# An antibody interface on a Thalassobacter glyoxalase

The target is a glyoxalase from Thalassobacter, and the sequence used here may represent a single domain of the protein.

Target sequence: MTFIPGTILWTELMTSDPHAAAAYYNRTAGWTVEEVDMGTGPYHVARIGDTMVAGIMGMPEGMEDVEPYWLSYIGVQDVDATAAEAEAAGATIIQPPFEVQGVGRMTILKDPFGAQIAYMTPSG

The binder is an antibody Fv with a heavy chain (HC) and a light chain (LC). Numbering is sequential along each chain, and residues without an HC or LC label belong to the target.

Starting design: VH: EVQLVESGGGLVQPGGSLRLSCAASEFDINNHFISWVRQAPGKGLEWVSVIHMFIGINYADSVKGRFTISRDSSKNTLYLQMNSLRAEDTAVYYCARPKGTYFAFYWGQGTLVTVSS VL: DIQMTQPPSPLFASVGDRVTITCRASQSSSDNFAWYQQKPGKAPKLLIYKADELESGVPSRFSGSGSETEFTLTISSLQPDDFATYYCQQGKGSTVTFGQGTKVEIK

Predicted structure:
Amino acid sequence: MTFIPGTILWTELMTSDPHAAAAYYNRTAGWTVEEVDMGTGPYHVARIGDTMVAGIMGMPEGMEDVEPYWLSYIGVQDVDATAAEAEAAGATIIQPPFEVQGVGRMTILKDPFGAQIAYMTPSG
Amino acid sequence: EVQLVESGGGLVQPGGSLRLSCAASEFDINNHFISWVRQAPGKGLEWVSVIHMFIGINYADSVKGRFTISRDSSKNTLYLQMNSLRAEDTAVYYCARPKGTYFAFYWGQGTLVTVSS
Amino acid sequence: DIQMTQPPSPLFASVGDRVTITCRASQSSSDNFAWYQQKPGKAPKLLIYKADELESGVPSRFSGSGSETEFTLTISSLQPDDFATYYCQQGKGSTVTFGQGTKVEIK
Repeated sequence: MTFIPGTILWTELMTSDPHAAAAYYNRTAGWTVEEVDMGTGPYHVARIGDTMVAGIMGMPEGMEDVEPYWLSYIGVQDVDATAAEAEAAGATIIQPPFEVQGVGRMTILKDPFGAQIAYMTPSG
Repeated sequence: EVQLVESGGGLVQPGGSLRLSCAASEFDINNHFISWVRQAPGKGLEWVSVIHMFIGINYADSVKGRFTISRDSSKNTLYLQMNSLRAEDTAVYYCARPKGTYFAFYWGQGTLVTVSS
Repeated sequence: DIQMTQPPSPLFASVGDRVTITCRASQSSSDNFAWYQQKPGKAPKLLIYKADELESGVPSRFSGSGSETEFTLTISSLQPDDFATYYCQQGKGSTVTFGQGTKVEIK
């Protein structure tokens, strides 16, 4: 897998109104946003030209009352080791390391400062 | 400009397995959707599978459970592992990159898979 | 499960003719329509994307039009190089479907 460890590999917005969000970021950031369905329901992909820059999706199941939020994914070589080190350094595990077929292995944490962040080891 | 080169096609018996490769150049496969599309001899085009590093994978119903799409980012190469092959899988297999999210494809040259006893 | 229907092959035409090929979708669809040209032994070549946008390097005699369930490829003045099979296509990611193809043959 080729990436620079420690860089943000992807970011996505969870929101109650993905269509309104798409229009907002088109106006403010110039994003062209298109809906795709990869078999798991609607997902919105934002691009500048041919470059994909972010995702936009609805609130996860069971989180309908949560405030909209961005989630960034920091690329790491071993997400299991990173999750353990982050917890030892004061992070709270929201989602322990799990596999997403074809994408990679990832974990979702709250850092010691109260911010939600993900780490991932991309597959391949 | 955009180059996709398929390989790994050949003759295989029903029930057999074959792995196709798609070597990409001039772009990073991790930054794009990449698809497999096939064309049986004398027939039209049929979508097979799609992958995006951060968004996920999908398959046509006709191949689910038998075909697996994957990638090796260090080689900038996509794979299609085909198991439990059937005569109806006989086709030229194309690797294709959509123009952004419009799924208007740029195509490789194809590789022929023949499933016959 | 959108089905794409094109006119049956062959479509006979002469050099200089205006040729139209209409593709009909079974359901109202997005703007994600494309047209391809394919010659024997070759991969398909992108002509039109987003229903009416001409791909770079494609001659201006090709154009696309239509919306919702009916889309048309037009060749304004057929040239010898244009005898080929033409496919329409619609989809978003995993819902990509193609028309059955329309072969344009010399009259």

The site lies largely on β-strands. One part includes Leu9, Trp10, Glu12, Tyr73 and Met120. Another includes Val36, Tyr43, Val45 and Met52, with the loop residue Met38 and the charged Glu34, Arg47 and Asp50. All structures here are computed, and every effect on binding is a prediction drawn from them.

## Aromatic contacts of the heavy-chain loops

The first round, HC Phe54Trp, makes predicted binding weaker. In CDR-H2, the phenylalanine rests against Leu9, Trp10 and Met120, and tryptophan meets the same residues. HC His52 gains a contact with Met52. The larger ring may fit less comfortably, although the contacts alone do not explain the decline.

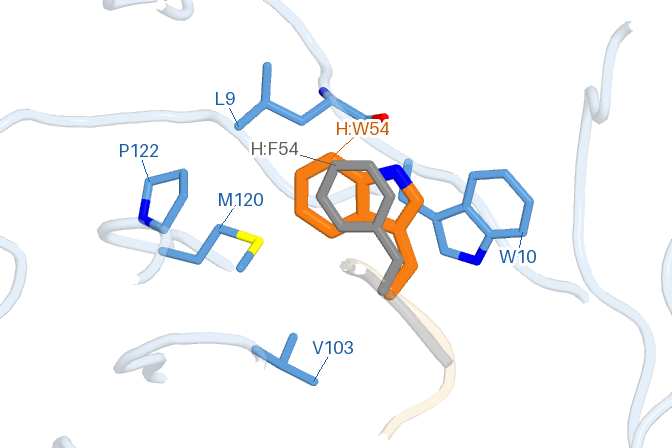
HC Phe54Trp near Leu9, Trp10 and Met120, with the old side chain in gray, the new one in orange and target residues in blue. These views use one predicted model apiece and draw its polar contacts as dashes; only those that persist from model to model count as bonds in the text.

With HC Phe33Leu, predicted binding is essentially unchanged. The CDR-H1 ring covers Val36, Met38, Val45 and Met52, whereas leucine reaches only the methionines. HC His52 again meets Met52, and HC Tyr102 loses its hydrogen bond to Arg47. A smaller hydrophobic group appears adequate, but it offers no advantage and is not kept.

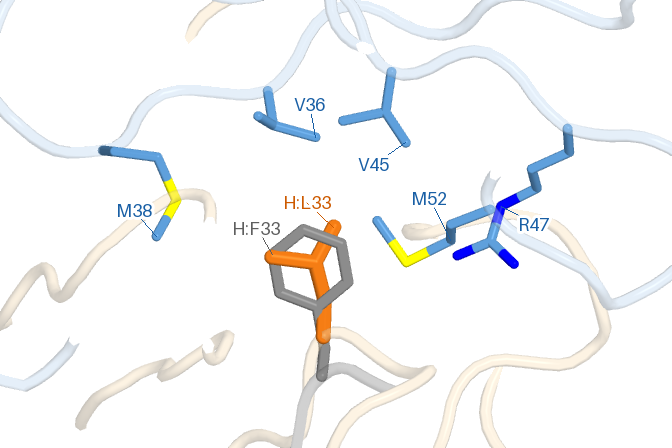
HC Phe33Leu beside Val36, Met38, Val45 and Met52.

HC Tyr102Trp is likewise about level by the score. The CDR-H3 tyrosine lies against Arg47 and hydrogen-bonds to it, while tryptophan lies on Val36 instead. HC Thr101 stops packing against Glu34, and HC His52 picks up Met52. New hydrophobic contact may offset the losses, and the starting sequence remains the best design so far.

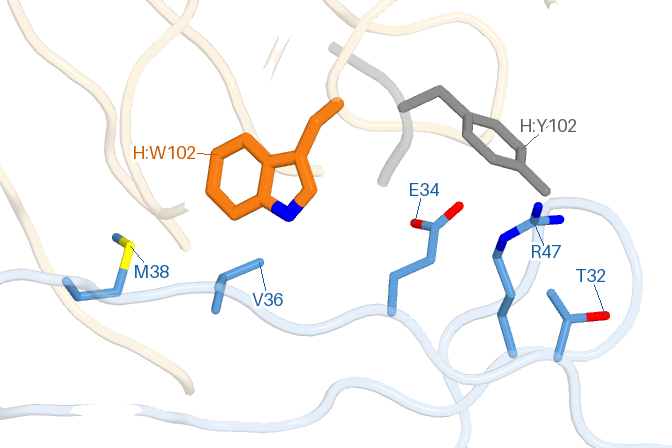
HC Tyr102Trp with Glu34, Val36 and Arg47.

## The flanks and tip of CDR-H2

Predicted binding is much weaker after HC Asn31Ile, in neighboring CDR-H1. The asparagine only grazes Met52, and the variant cannot be placed reliably on the target. So marginal a contact does not account for the loss. One possibility is that a β-branched, nonpolar residue disturbs the shape of the loop.

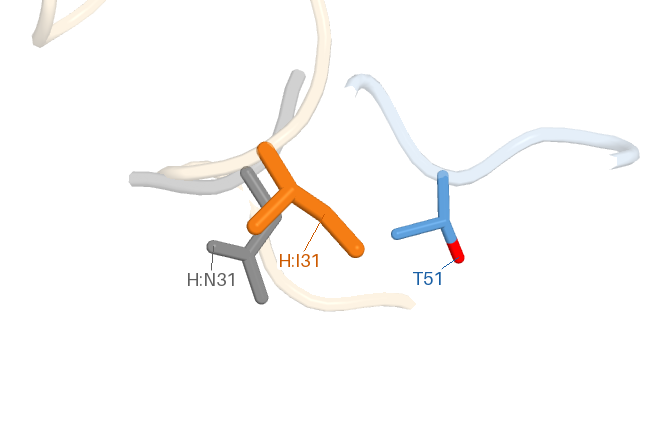
HC Asn31Ile near Thr51.

HC Asn58Tyr is inferior by the score. This CDR-H2 asparagine sits against Met38, but the modelled placement of the tyrosine variant is uncertain. Aromatic rings often pair well with methionine, so the difficulty may be a lack of room beside this target loop.

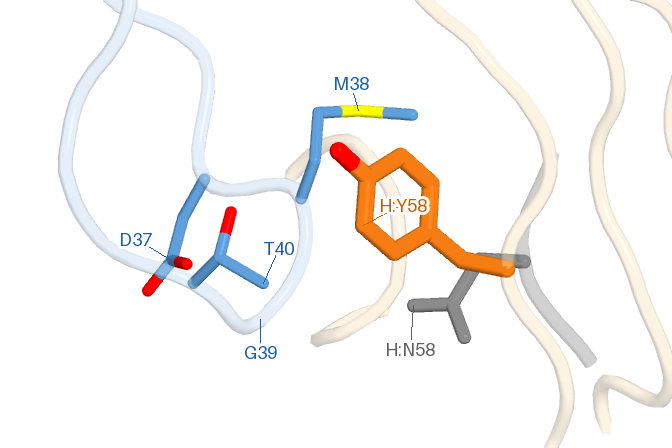
HC Asn58Tyr beside the loop from Asp37 to Thr40.

For HC Phe54Asp, predicted binding is far weaker, and no dependable binding geometry emerges. A short carboxylate replaces the ring that covers Leu9, Trp10 and Met120. Removing hydrophobic surface while bringing a charge to a nonpolar patch is a plausible cause. None of these mutations is retained.

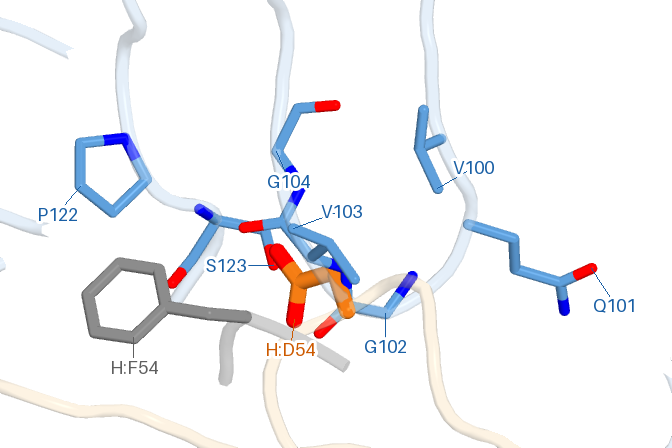
HC Phe54Asp, overlaid on the earlier design's pose, near Val100 to Gly104, Pro122 and Ser123.

HC Met53Phe gives stronger predicted binding. At this CDR-H2 position, methionine touches Met1 and Pro122, whereas phenylalanine lies against Leu9 and Trp10. Its neighbor HC Phe54 gives up Leu9 and reaches Glu12 and Tyr73, and HC His32 meets Asp50. Framework residue HC Arg71 loses hydrogen bonds to the backbone of Gly102 and Val103. Fuller packing by the adjacent rings seems to outweigh that cost, and this becomes the best design so far.

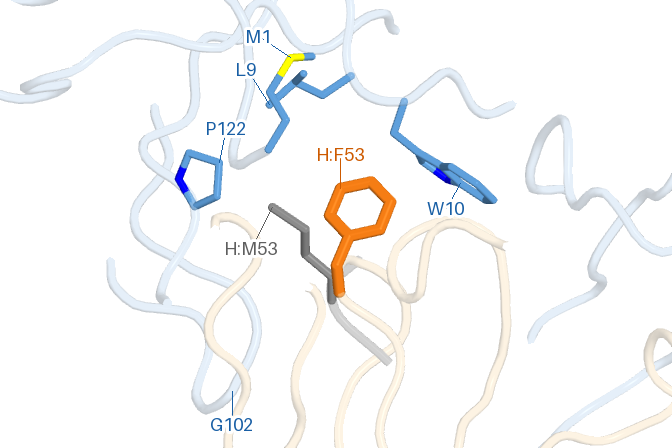
HC Met53Phe with Met1, Leu9, Trp10 and Pro122.

## CDR-H3 and the surface from Arg47 to Trp10

Added to that design, HC Gly100Tyr is superior by the score. Glycine makes a backbone hydrogen bond to Asp50, while tyrosine packs against Arg47, whose long, flat-ended side chain is a good partner for a ring. HC Thr101 gains a backbone hydrogen bond to Glu34, HC Tyr102 meets Val36, and HC Arg71 recovers its bond to Gly102. Contacts of HC His32 with Asp50 and of HC Ser73 with Thr2 disappear. The benefit may come from both the ring and the resettled loop. The best design so far now carries HC Phe53 and HC Tyr100.

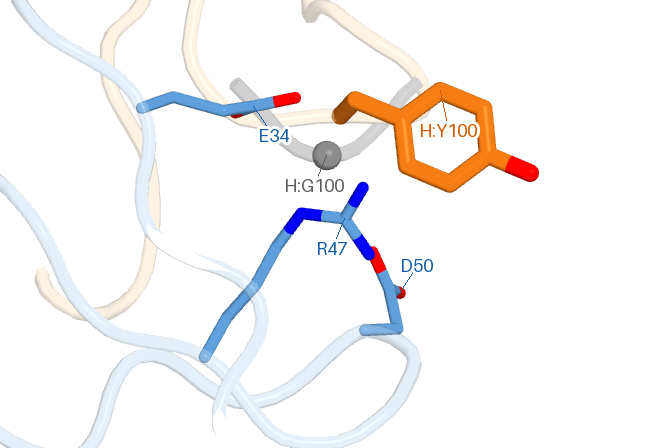
HC Gly100Tyr near Glu34, Arg47 and Asp50.

The next round, HC His52Trp, leaves predicted binding much weaker. By now this CDR-H2 histidine rests on Trp10, and the tryptophan variant has no trustworthy placement. An indole is probably too bulky for the space that the imidazole occupies.

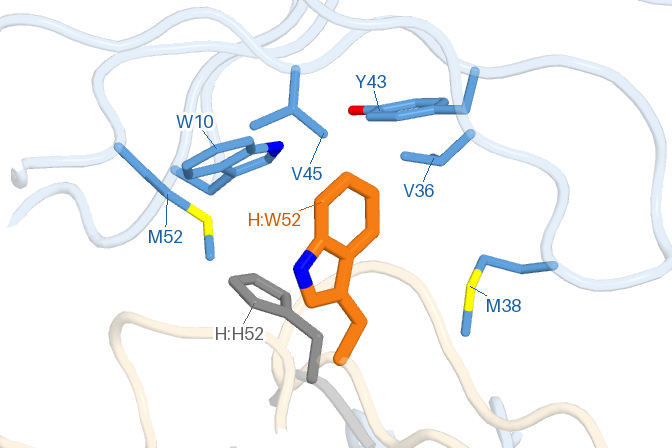
HC His52Trp among Trp10, Met38, Tyr43 and Met52.

By the score, HC Thr101Gln is far inferior. Threonine hydrogen-bonds to Glu34 through both backbone and side chain, and packs against Glu34, Val45 and Met52. Glutamine still touches and hydrogen-bonds to Glu34, but loses the backbone bond and the hydrophobic partners. LC Ser94 also leaves Asp37, and relief of a like-charge approach between LC Lys50 and Arg47 does not compensate. Threonine's compact pairing of hydroxyl and methyl groups appears to suit this mixed surface, and both it and HC His52 stay.

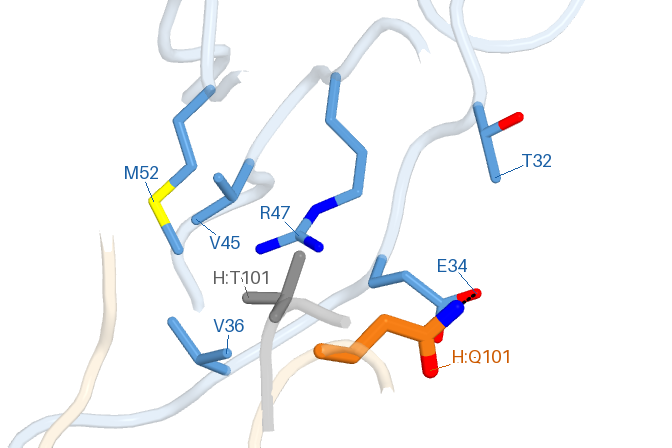
HC Thr101Gln with Glu34, Val45 and Met52.

## CDR-H2 around Trp10

Reversing the earlier change with HC Phe53Met makes predicted binding weaker. The ring's contacts with Met1, Leu9 and Trp10 give way to contact with Pro122. HC Phe54 returns to Leu9 and leaves Glu12 and Tyr73, while HC His52 loses Trp10. A restored bond from HC Arg71 to Val103 and contact between HC Thr101 and Val36 do not make up the difference. Phenylalanine is thus preferred with either glycine or tyrosine at HC position 100, perhaps because it also positions its neighbors.

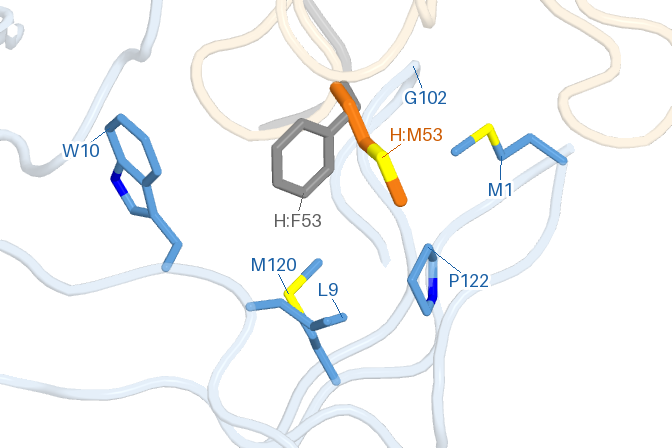
HC Phe53Met with Met1, Leu9, Trp10 and Pro122.

HC Phe54Leu proves far inferior by the score. In the best design so far, the ring is nested among Trp10, Glu12, Tyr73, Met106 and Met120, but the leucine variant's position on the target is unresolved. Hydrophobicity alone seems insufficient here, possibly because leucine lacks the ring's reach and flat face.

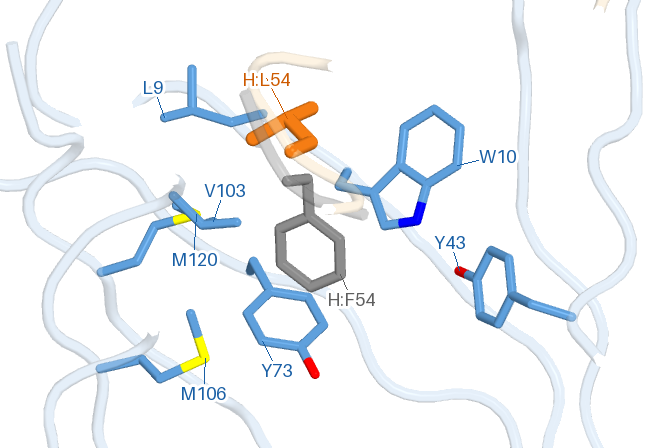
HC Phe54Leu near Trp10, Tyr73, Met106 and Met120.

Much weaker predicted binding follows HC Ile55Arg. Isoleucine packs against Trp10 and Tyr43, while arginine keeps Tyr43 and exchanges Trp10 for Met38. HC His52 also loses Trp10, HC Phe54 loses Glu12, and HC Thr101 trades Val45 for Val36. The long, charged side chain finds no salt bridge and apparently loosens the cluster around Trp10.

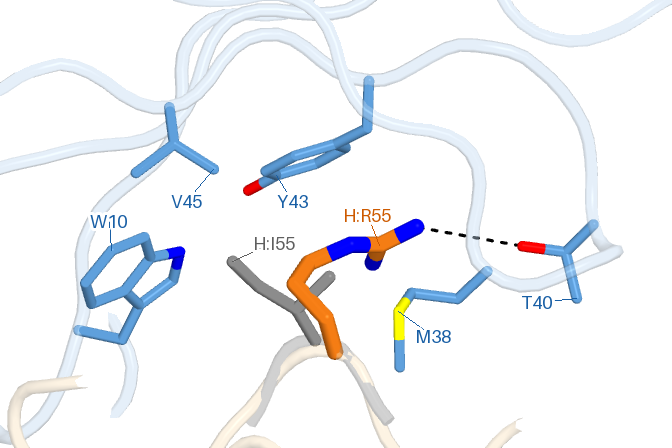
HC Ile55Arg with Trp10, Met38 and Tyr43.

With HC Phe54Tyr, predicted binding is far weaker. Tyrosine keeps Trp10 and Met120 and adds Leu9, but no longer reaches Glu12, Tyr73 or Met106. HC His52 and HC Phe53 both lose Trp10, and the latter also loses Met1. New contacts from HC Ile57 and HC Ile69 to Gln101, and from HC Arg71 to Val103, suggest a shifted interface. The added hydroxyl may prevent the ring from seating where phenylalanine does.

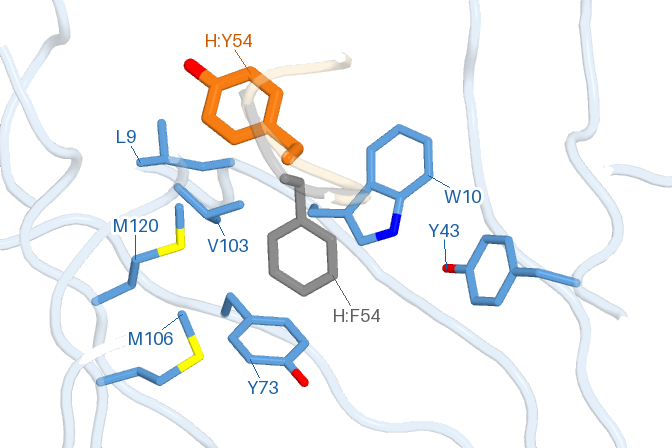
HC Phe54Tyr near Leu9, Trp10, Tyr73 and Met120.

## The interface as a whole

The best design overall combines HC Met53Phe and HC Gly100Tyr. Its predicted binding is much stronger than that of the starting design, and its interface is modelled with moderate confidence.

Final design: VH: EVQLVESGGGLVQPGGSLRLSCAASEFDINNHFISWVRQAPGKGLEWVSVIHFFIGINYADSVKGRFTISRDSSKNTLYLQMNSLRAEDTAVYYCARPKYTYFAFYWGQGTLVTVSS VL: DIQMTQPPSPLFASVGDRVTITCRASQSSSDNFAWYQQKPGKAPKLLIYKADELESGVPSRFSGSGSETEFTLTISSLQPDDFATYYCQQGKGSTVTFGQGTKVEIK

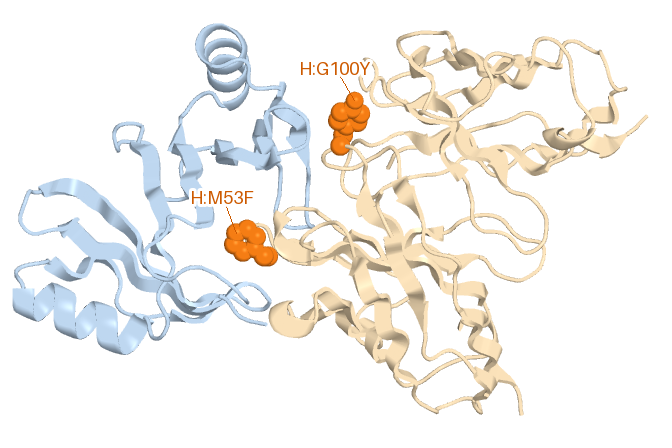
The final complex, with the target in pale blue, the binder in pale orange and side chains that differ from the start as orange spheres.

The predictions favor a closely fitted CDR-H2 cluster around Trp10: compact HC His52, aromatic HC Phe53 over Leu9, HC Phe54 reaching Tyr73 and the nearby methionines, and hydrophobic HC Ile55 against Tyr43. HC position 54 appears especially selective, since larger, smaller, charged and hydroxylated replacements all fare worse.

In CDR-H3, they favor a ring at HC position 100 against Arg47, and a threonine at HC position 101 that bonds to Glu34 while touching Val45 and Met52. HC position 33 accepts phenylalanine or leucine, and HC position 102 accepts tyrosine or tryptophan. The modelled salt bridge from HC Arg97 to Asp50 remains untested by mutation.

The changes to avoid, on these predictions, are large rings at HC positions 52 and 58, charge at HC positions 54 and 55, glutamine at HC position 101, and isoleucine in place of HC Asn31.